# An antibody Fv against a bacterial coiled-coil protein

One lysine stands out on the helical face of the target, a small bacterial protein containing a coiled-coil domain. Both chains of the starting antibody Fv meet it, the heavy chain with a salt bridge and the light chain with backbone hydrogen bonds. All structures and binding outcomes here come from computation rather than experiment.

Target: MADQEQAELRLQLARLRQEHADFDAAIEAMETTGCDRLQIQRMKKKKLLIKDRLQDLEDQVLPDIIA

Starting design: VH: EVQLVESGGGLVQPGGSLRLSCAASGFDLSKRIMNWVRQAPGKGLEWVGEIYPFEGELTTHYAESVKGRFTISRDDSKNSLYLQMNSLKTEDTAVYYCARLILVVSPEGKTSIIADPWGQGTTVTVSS VL: DIVMTQTPLSLSVTPGQPASISCKSSQSLVLLGDSTQLNWVLQKPGQSPQRLIYEVSNRFSGVPDRFSGSGSGTDFTLKISRVEAEDVGVYYCMQGASDTTFGQGTKLEIK

This is the structural model for those sequences.
């Protein structure tokens, strides 16, 4: 059974969702204060890759079917 | 499985042009960060450029050595990446790889950006 | 751009002996969330590059435990505790957080 695998996937999802939100907030703050363009670009690139990974993991999470 | 296959390499004279293709299978190339990387004979890996979508806009970046001469594009209907190489020089002689960038996550939740997969490469020779 | 500097550029090692490769980056590779964007890639003779280690010290599936990575900030090390014949190839440190950059490569040979 893959119960431990699904729990690990859900933990990764929760961590990545939080990280995505943190990067989103950091990018907004950096753009507002006029931070270095290359650092903003690095953050935007990482945010995109986090979103890509979230989509991949979301496809692997099984629906809850406990009845 | 996830695969990348390059093609279009060959022999070309200095000043000539060549178009490389990279066919992707097992994932949607149009939503990913894609890279071209080259390796001159007996030399190390050299990043050539990248293409990715961001906020409704298609973004490209190029190494200084190829800027203005090379153009990265894609054809979403064919799930394919292209490298248009113009004004070729002998120093552009190399094996050209395409690679996808992905995020990997460690058991502790640390993340890193890696290139995976790589294609098998296609050889471009620029010679008189 | 971030410059990645490897030393040595070449190693010739007796089988069973250790090997150590240094990589220094011109800038910190730490991003928000305390993750360090340093990876190692191996290119065996006649093959395309392949993934080896990610986020400083994590081995990919199928990578023997004789490979280990360490370091922080701008200074990183790849170690092979006991070199085997199958380990020959060129080792690159790599970061993909900005424009992808590679070290010059370290060629490992068996003597």
């Amino acid at each position: 059974m893959a119960d431990q695998e699904q729990a690990e996937l859900r933990l990764q999802l929760a961590r990545l969702r939080q990280e995505h939100a943190d990067f989103d907030a950091a990018i907004e703050a950096m753009e507002t204060t006029g931070c270095d363009r290359l650092q903003i670009q690095r953050m935007k690139k990482k945010k995109l890759l986090i979103k890509d990974r979230l989509q991949d993991l979301e496809d692997q999470v099984l629906p809850d079917i406990i009845a | 499985e996830v695969q990348l296959v390059e093609s279009g390499g060959g022999l070309v004279q200095p000043g000539g042009s060549l178009r490389l293709s990279c066919a992707a299978s097992g994932f949607d190339l149009s939503k990913r960060i894609m890279n071209w990387v080259r390796q001159a004979p007996g030399k190390g890996l050299e990043w050539v450029g990248e293409i990715y979508p961001f906020e409704g806009e298609l973004t490209t970046h190029y190494a200084e050595s190829v800027k203005g001469r090379f153009t990265i594009s894609r054809d979403d209907s064919k799930n394919s990446l292209y490298l248009q190489m113009n004004s070729l020089k002998t120093e552009d002689t190399a094996v050209y790889y395409c690679a996808r960038l992905i995020l990997v996550v460690s058991p502790e939740g640390k993340t890193s950006i890696i290139a995976d997969p790589w294609g098998q490469g296609t050889t471009v020779t620029v010679s008189s | 751009d971030i410059v990645m500097t490897q030393t040595p550029l070449s190693l010739s090692v007796t089988p069973g002996q250790p090997a150590s490769i240094s990589c220094k980056s011109s800038q910190s590779l730490v991003l928000l969330g305390d993750s360090t964007q340093l990876n190692w890639v191996l290119q065996k003779p006649g093959q395309s590059p392949q993934r080896l280690i990610y986020e400083v010290s994590n081995r990919f599936s199928g990578v023997p435990d004789r490979f280990s990575g360490s370091g922080s900030g701008t200074d990183f090390t790849l170690k092979i505790s006991r070199v085997e014949a199958e380990d020959v190839g060129v080792y690159y440190c790599m970061q993909g957080a900005s424009d992808t950059t590679f070290g010059q490569g370290t060629k490992l040979e068996i003597k």

That lysine is Lys45. Target residues carry no prefix, while H: and L: mark the binder's heavy and light chains, each numbered sequentially. The parent sequence is the best design at each stage.

## 1. H:Ile33, H:Leu103, H:Pro107

The variant with tryptophan in place of both H:Ile33 and H:Pro107, and glutamine in place of H:Leu103, is predicted to bind far worse than the starting design. Originally, H:Ile33 rests against Lys45, Leu48 and Leu49, H:Leu103 against Lys46, Leu49, Ile50 and Arg53, and H:Pro107 grazes Arg15. The variant cannot be placed reliably, so disrupted hydrophobic packing is only a plausible cause.

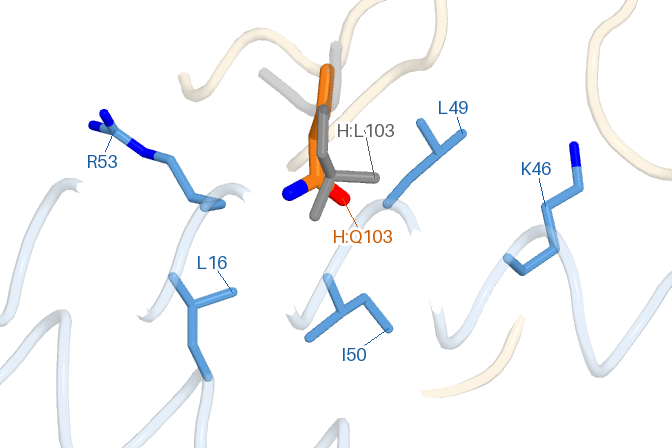
Glutamine (orange) in place of H:Leu103 (gray), with target residues including Lys46, Leu49, Ile50 and Arg53 in blue. These views use one predicted model apiece and draw its polar contacts as dashes; the text follows the consensus of the predictions, so the two can differ.

## 2. L:Ala97

Isoleucine in place of L:Ala97 shows greatly improved predicted binding and enters the parent sequence. Either residue only brushes Arg42 and Lys45, but L:Gln27 gains a hydrogen bond to Arg42 and L:Leu31 now meets Phe23. The larger side chain may act indirectly, by settling the light-chain loops.

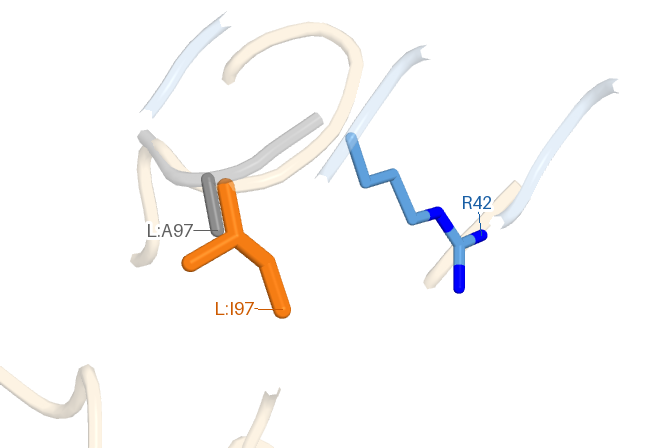
Isoleucine in place of L:Ala97, near Arg42.

## 3. H:Phe54, L:Gly96

With aspartate in place of H:Phe54 and alanine in place of L:Gly96, binding is expected to strengthen, and both edits carry forward. Aspartate gives up most of the ring's contact with Lys44, while alanine keeps the backbone hydrogen bond to Lys45. These contacts do not explain the gain.

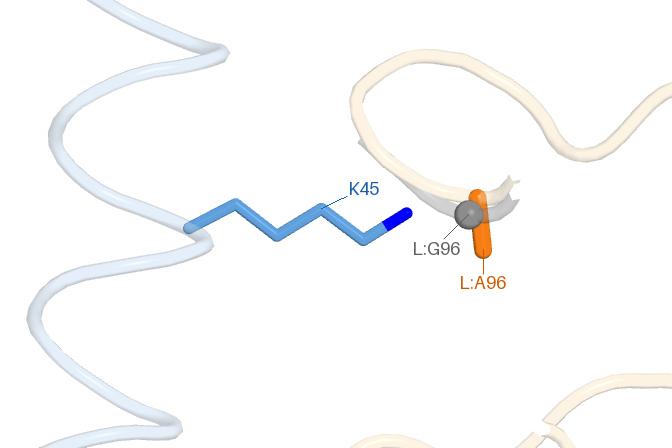
Alanine in place of L:Gly96, beside Lys45.

## 4. H:Ser106, L:Leu31, L:Ser98

Modelling puts asparagine in place of H:Ser106, methionine in place of L:Leu31 and tryptophan in place of L:Ser98, taken together, far below the parent sequence. Asparagine, like serine, grazes Gln12. Methionine keeps Phe23 and Lys46 but leaves Arg42, and tryptophan adds Leu38 and Gln41. L:Ile2 and L:Gln27 also lose Arg42, and H:Thr111 loses Glu19. A disturbed fit around Arg42 may outweigh the added surface.

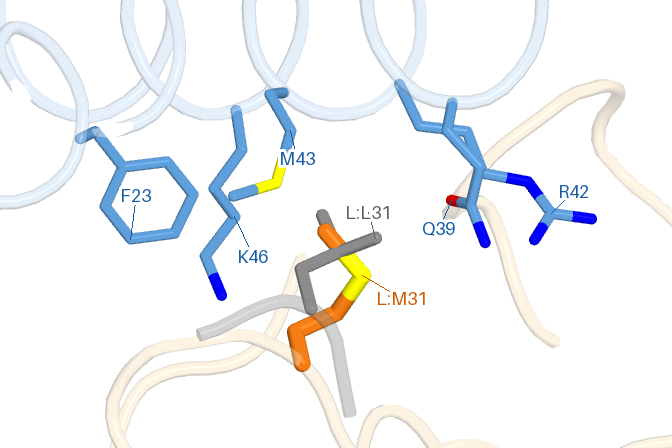
Methionine in place of L:Leu31, among Phe23, Arg42, Met43 and Lys46.

## 5. H:Tyr52, L:Gln27, L:Ala96

The variant with leucine in place of H:Tyr52, glutamate in place of L:Gln27 and glutamine in place of L:Ala96 is predicted to bind about as well as the parent sequence, which stays. Tyrosine's packing against Leu48 disappears, the hydrogen bond to Arg42 becomes a salt bridge, and the backbone bond to Lys45 survives. Loss and gain may cancel.

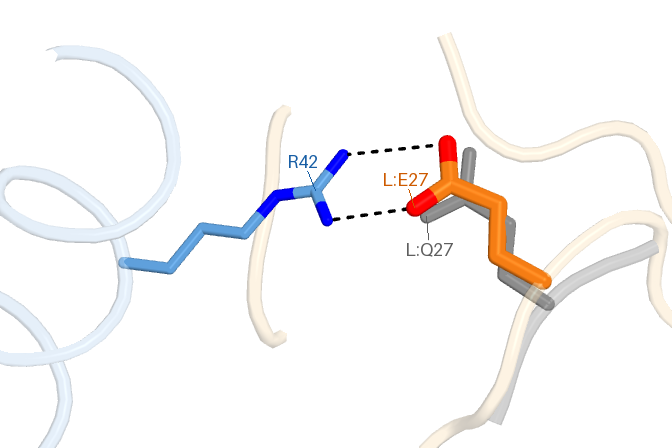
Glutamate in place of L:Gln27, beside Arg42.

## 6. H:Ile102, L:Leu32

Phenylalanine in place of H:Ile102, with isoleucine in place of L:Leu32, shows reduced predicted binding and is set aside. The ring trades a glancing contact with Leu49 for packing against Arg53, and neighbouring H:Leu103 leaves Lys46. L:Ile32 keeps Phe23 and Met43 but loses Asp22. This variant cannot separate the two effects.

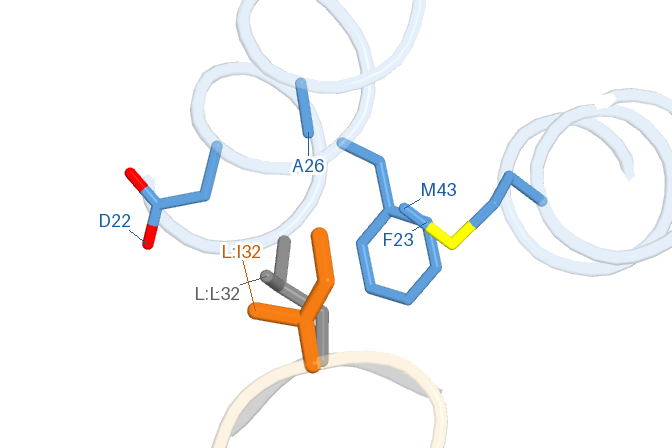
Isoleucine in place of L:Leu32, with Asp22, Phe23, Ala26 and Met43.

## 7. H:Thr111

With asparagine in place of H:Thr111, binding is expected to remain much the same, so threonine stays. Both small polar side chains hydrogen-bond to Glu19 and Lys46. This probably explains the tolerance, although other binder residues lose contacts with Lys46 and Arg15.

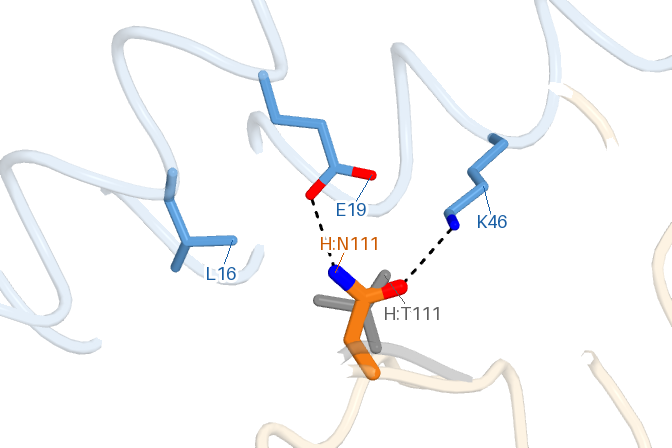
Asparagine in place of H:Thr111, with Leu16, Glu19 and Lys46.

## 8. H:Glu50, L:Ser98

Computation ranks arginine in place of H:Glu50, with phenylalanine in place of L:Ser98, far below the parent sequence. The glutamate forms a salt bridge with Lys45, and the serine touches Arg42 and makes a backbone bond to Lys45. No dependable structure emerges for the variant. Charge reversal beside the lysine is a likely cause, though the bulky ring may contribute.

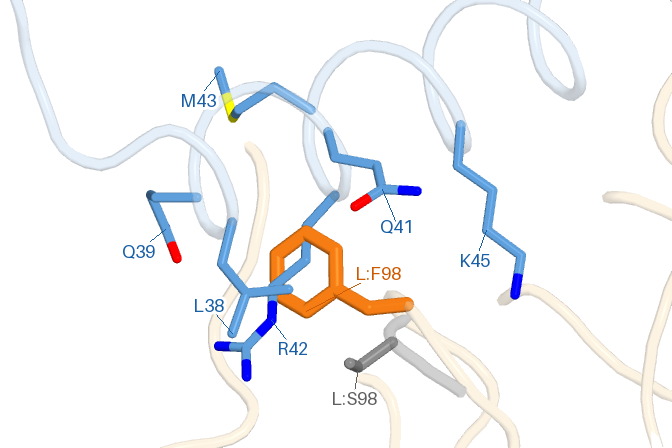
Phenylalanine in place of L:Ser98, overlaid on the parent sequence's pose near Leu38, Gln41, Arg42 and Lys45.

## 9. H:Arg32, L:Ser35, L:Ile97

The variant with tyrosine in place of H:Arg32, glutamate in place of L:Ser35 and glutamine in place of L:Ile97 is predicted to bind worse than the parent sequence. Tyrosine still touches Asp52 but forfeits the salt bridges to Asp52 and Asp56. Glutamate pairs with Lys46 yet approaches the like-charged Glu19, and glutamine remains peripheral. Either electrostatic cost could account for the decline.

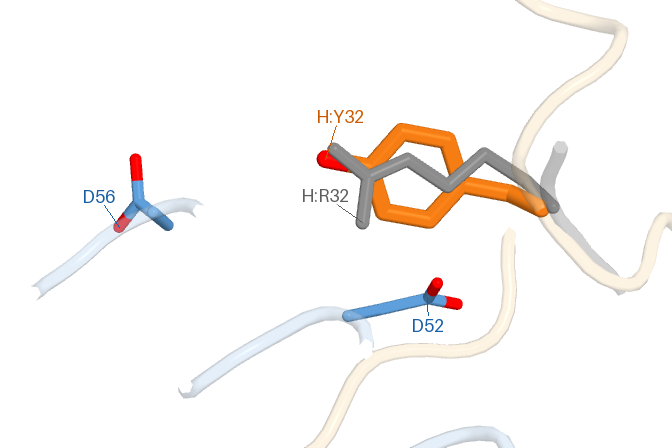
Tyrosine in place of H:Arg32, with Asp52 and Asp56.

## 10. H:Ile102

Leucine in place of H:Ile102 shows essentially unchanged predicted binding and is not retained. Both isomers only skim Leu49. H:Pro107 loses its backbone hydrogen bond to Arg15, apparently at little cost.

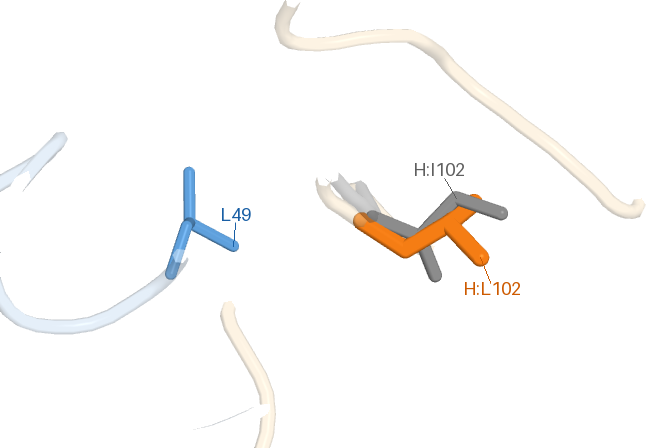
Leucine in place of H:Ile102, near Leu49.

## 11. H:Pro53, H:Val105, L:Gln37

With threonine in place of H:Pro53, glutamate in place of H:Val105 and aspartate in place of L:Gln37, binding is expected to strengthen, and all three join the parent sequence. Threonine draws back from Leu48. Glutamate preserves valine's packing against Gln12 and Leu16, adding a hydrogen bond to Gln12 and a salt bridge to Arg53. Aspartate adds a salt bridge to the existing contact with Lys46. Better charge pairing is plausible, but no edit is isolated.

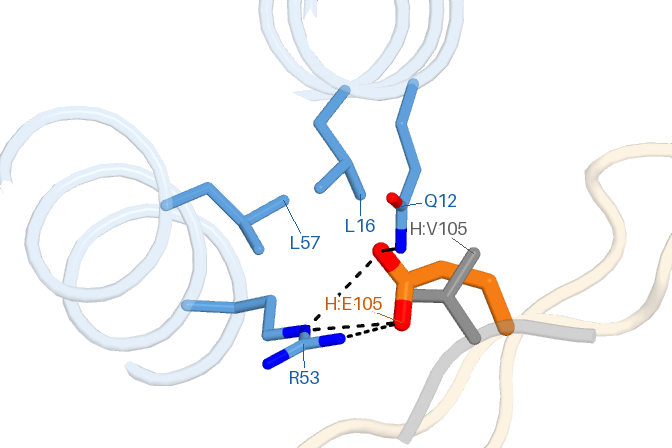
Glutamate in place of H:Val105, with Gln12, Leu16, Arg53 and Leu57.

## 12. H:Ile33, L:Gln27

Modelling puts glutamate in place of both H:Ile33 and L:Gln27 roughly level with the parent sequence, which stands. H:Glu33 still lies against Leu48 and Leu49, but loses Lys45 and sits near the acidic Asp52. The salt bridge from L:Glu27 to Arg42, replacing a hydrogen bond, may compensate.

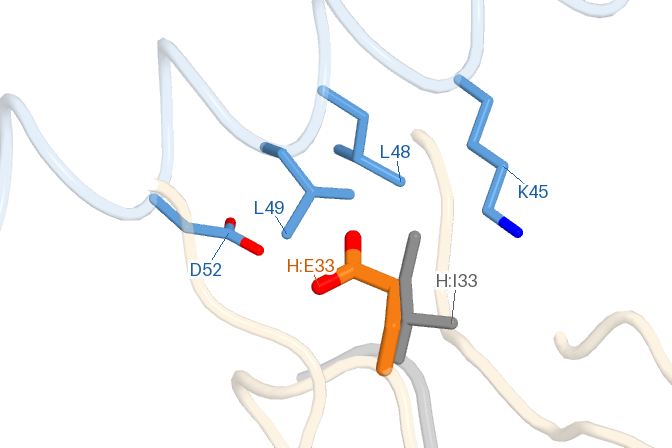
Glutamate in place of H:Ile33, with Lys45, Leu48, Leu49 and Asp52.

## 13. H:Ile113, L:Leu31, L:Ser35

The variant with valine in place of H:Ile113, isoleucine in place of L:Leu31 and phenylalanine in place of L:Ser35 is predicted to bind far worse than the parent sequence. Valine keeps Leu49 but no longer reaches Lys46. L:Ile31 retains only Phe23, losing Arg42, Met43 and Lys46, while phenylalanine leans on Glu19. The lost packing suggests that shape matters even among similar aliphatic residues, though the new ring could share the blame.

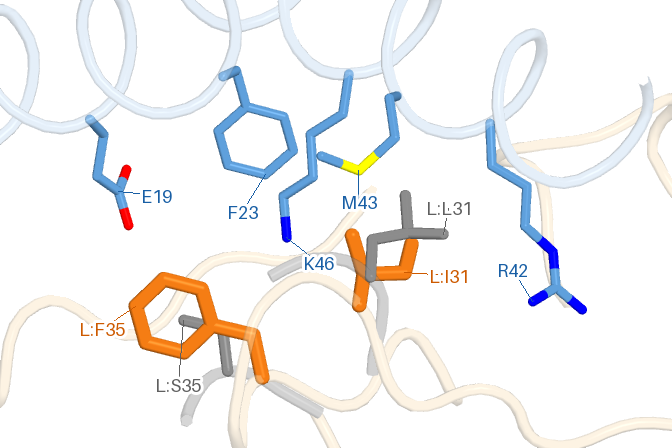
Isoleucine in place of L:Leu31 and phenylalanine in place of L:Ser35, with Glu19, Phe23, Arg42, Met43 and Lys46.

## 14. L:Ile97

Glutamate in place of L:Ile97 shows little change in predicted binding, and isoleucine stays. A marginal contact with Arg42 becomes a salt bridge, and L:Ser28 gains a backbone bond to the same arginine. However, Arg42 loses its packing with L:Ile2 and its hydrogen bond with L:Ser98, seemingly an even exchange.

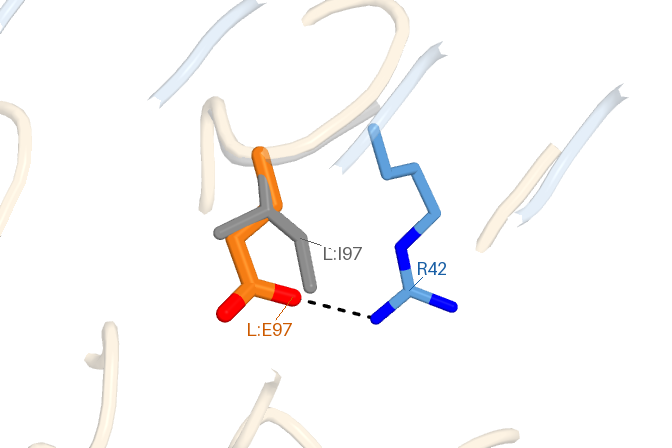
Glutamate in place of L:Ile97, beside Arg42.

## 15. H:Tyr52, H:Pro107, L:Leu32

With isoleucine in place of both H:Tyr52 and L:Leu32, and tryptophan in place of H:Pro107, binding is expected to hold about steady, and the parent sequence remains. H:Ile52 loosens from Leu48, L:Ile32 leaves Asp22, and tryptophan keeps the backbone bond to Arg15. New salt bridges from H:Asp54 and H:Glu55 to Lys51 may offset the losses.

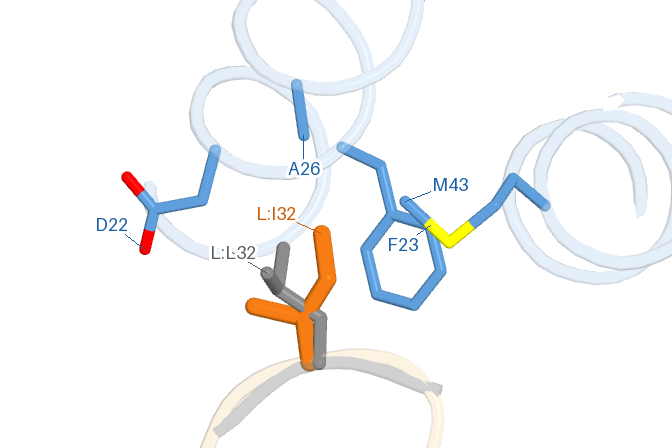
Isoleucine in place of L:Leu32, near Asp22, Phe23, Ala26 and Met43.

## 16. H:Thr111, H:Ile113

Computation ranks glutamate in place of H:Thr111, with arginine in place of H:Ile113, far below the parent sequence. Threonine hydrogen-bonds to both Glu19 and Lys46, whereas glutamate pairs with the lysine but faces a like charge in Glu19. Arginine keeps Leu49 but brings positive charge beside Lys46, where isoleucine packs. Light-chain contacts with Arg42 and Phe23 also lapse. Repulsion at either position may be responsible.

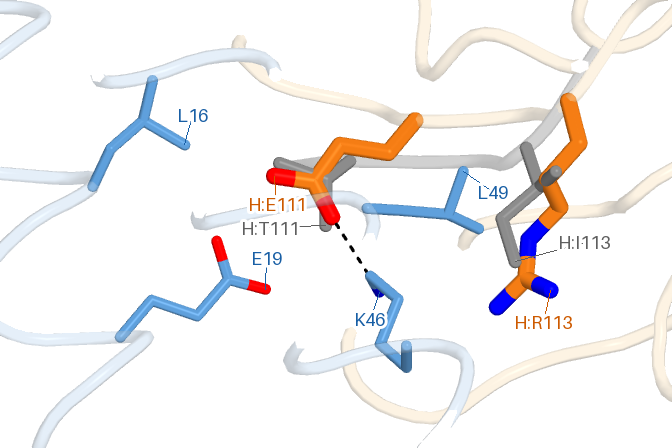
Glutamate in place of H:Thr111 and arginine in place of H:Ile113, with Glu19, Lys46 and Leu49.

## 17. H:Glu105, H:Thr111

The variant with valine in place of H:Glu105 and asparagine in place of H:Thr111 is predicted to be about as good a binder as the parent sequence, and is not adopted. Valine still covers Gln12 and Leu16 without the polar bonds to Gln12 and Arg53, and asparagine maintains the hydrogen bonds to Glu19 and Lys46. Since asparagine alone is neutral in variant 7, the Arg53 salt bridge appears dispensable.

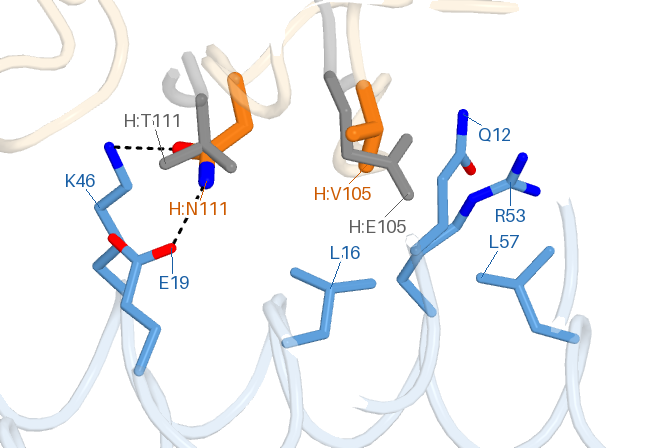
Valine in place of H:Glu105 and asparagine in place of H:Thr111, with Gln12, Leu16, Glu19, Lys46 and Arg53.

## 18. L:Ala96, L:Ile97

Leucine in place of L:Ala96, with proline in place of L:Ile97, shows reduced predicted binding and is set aside. The backbone bond from L:96 shifts from Lys45 to Arg42, while proline lies against both and takes over the bond to Lys45. Despite gains elsewhere, L:Gln27 loses Arg42, H:Leu103 loses Lys46 and H:Pro107 loses Arg15. A reshaped loop may unsettle both chains.

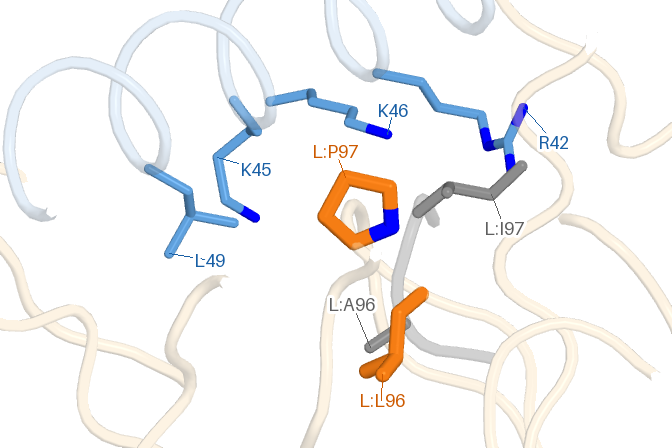
Leucine in place of L:Ala96 and proline in place of L:Ile97, with Arg42, Lys45, Lys46 and Leu49.

## What the target wants from a binder

The best design is variant 11, which includes the edits of variants 2 and 3 and is predicted to bind far better than the start.

Final design: VH: EVQLVESGGGLVQPGGSLRLSCAASGFDLSKRIMNWVRQAPGKGLEWVGEIYTDEGELTTHYAESVKGRFTISRDDSKNSLYLQMNSLKTEDTAVYYCARLILVESPEGKTSIIADPWGQGTTVTVSS VL: DIVMTQTPLSLSVTPGQPASISCKSSQSLVLLGDSTDLNWVLQKPGQSPQRLIYEVSNRFSGVPDRFSGSGSGTDFTLKISRVEAEDVGVYYCMQAISDTTFGQGTKLEIK

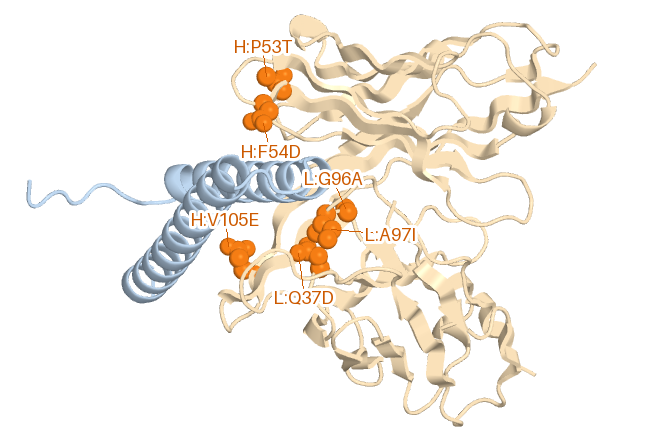
The final complex, with the target pale blue, the binder pale orange and side chains that differ from the start as orange spheres.

The predictions favor polar partners for the target's basic residues: acidic H:Glu50 and the backbone bonds of L:Ala96 and L:Ser98 for Lys45, acidic L:Asp37 for Lys46, and glutamine or glutamate at L:27 for Arg42. Basic H:Arg32 complements Asp56. Between the opposite charges of Glu19 and Lys46, H:111 suits a neutral hydrogen-bonding residue such as threonine or asparagine.

They also favor closely fitted aliphatic packing, with H:Leu103 and H:Ile113 over Lys46 and Leu49, and L:Leu31 and L:Leu32 over Phe23 and Met43. The only gain traced to a single edit is isoleucine in place of L:Ala97, and glutamate serves about as well there.

Although drawn from combined edits, the predictions argue against placing like charges near Glu19, Lys45 or Lys46, replacing L:Leu31, or putting an aromatic ring at L:98. An added salt bridge does not by itself ensure stronger predicted binding.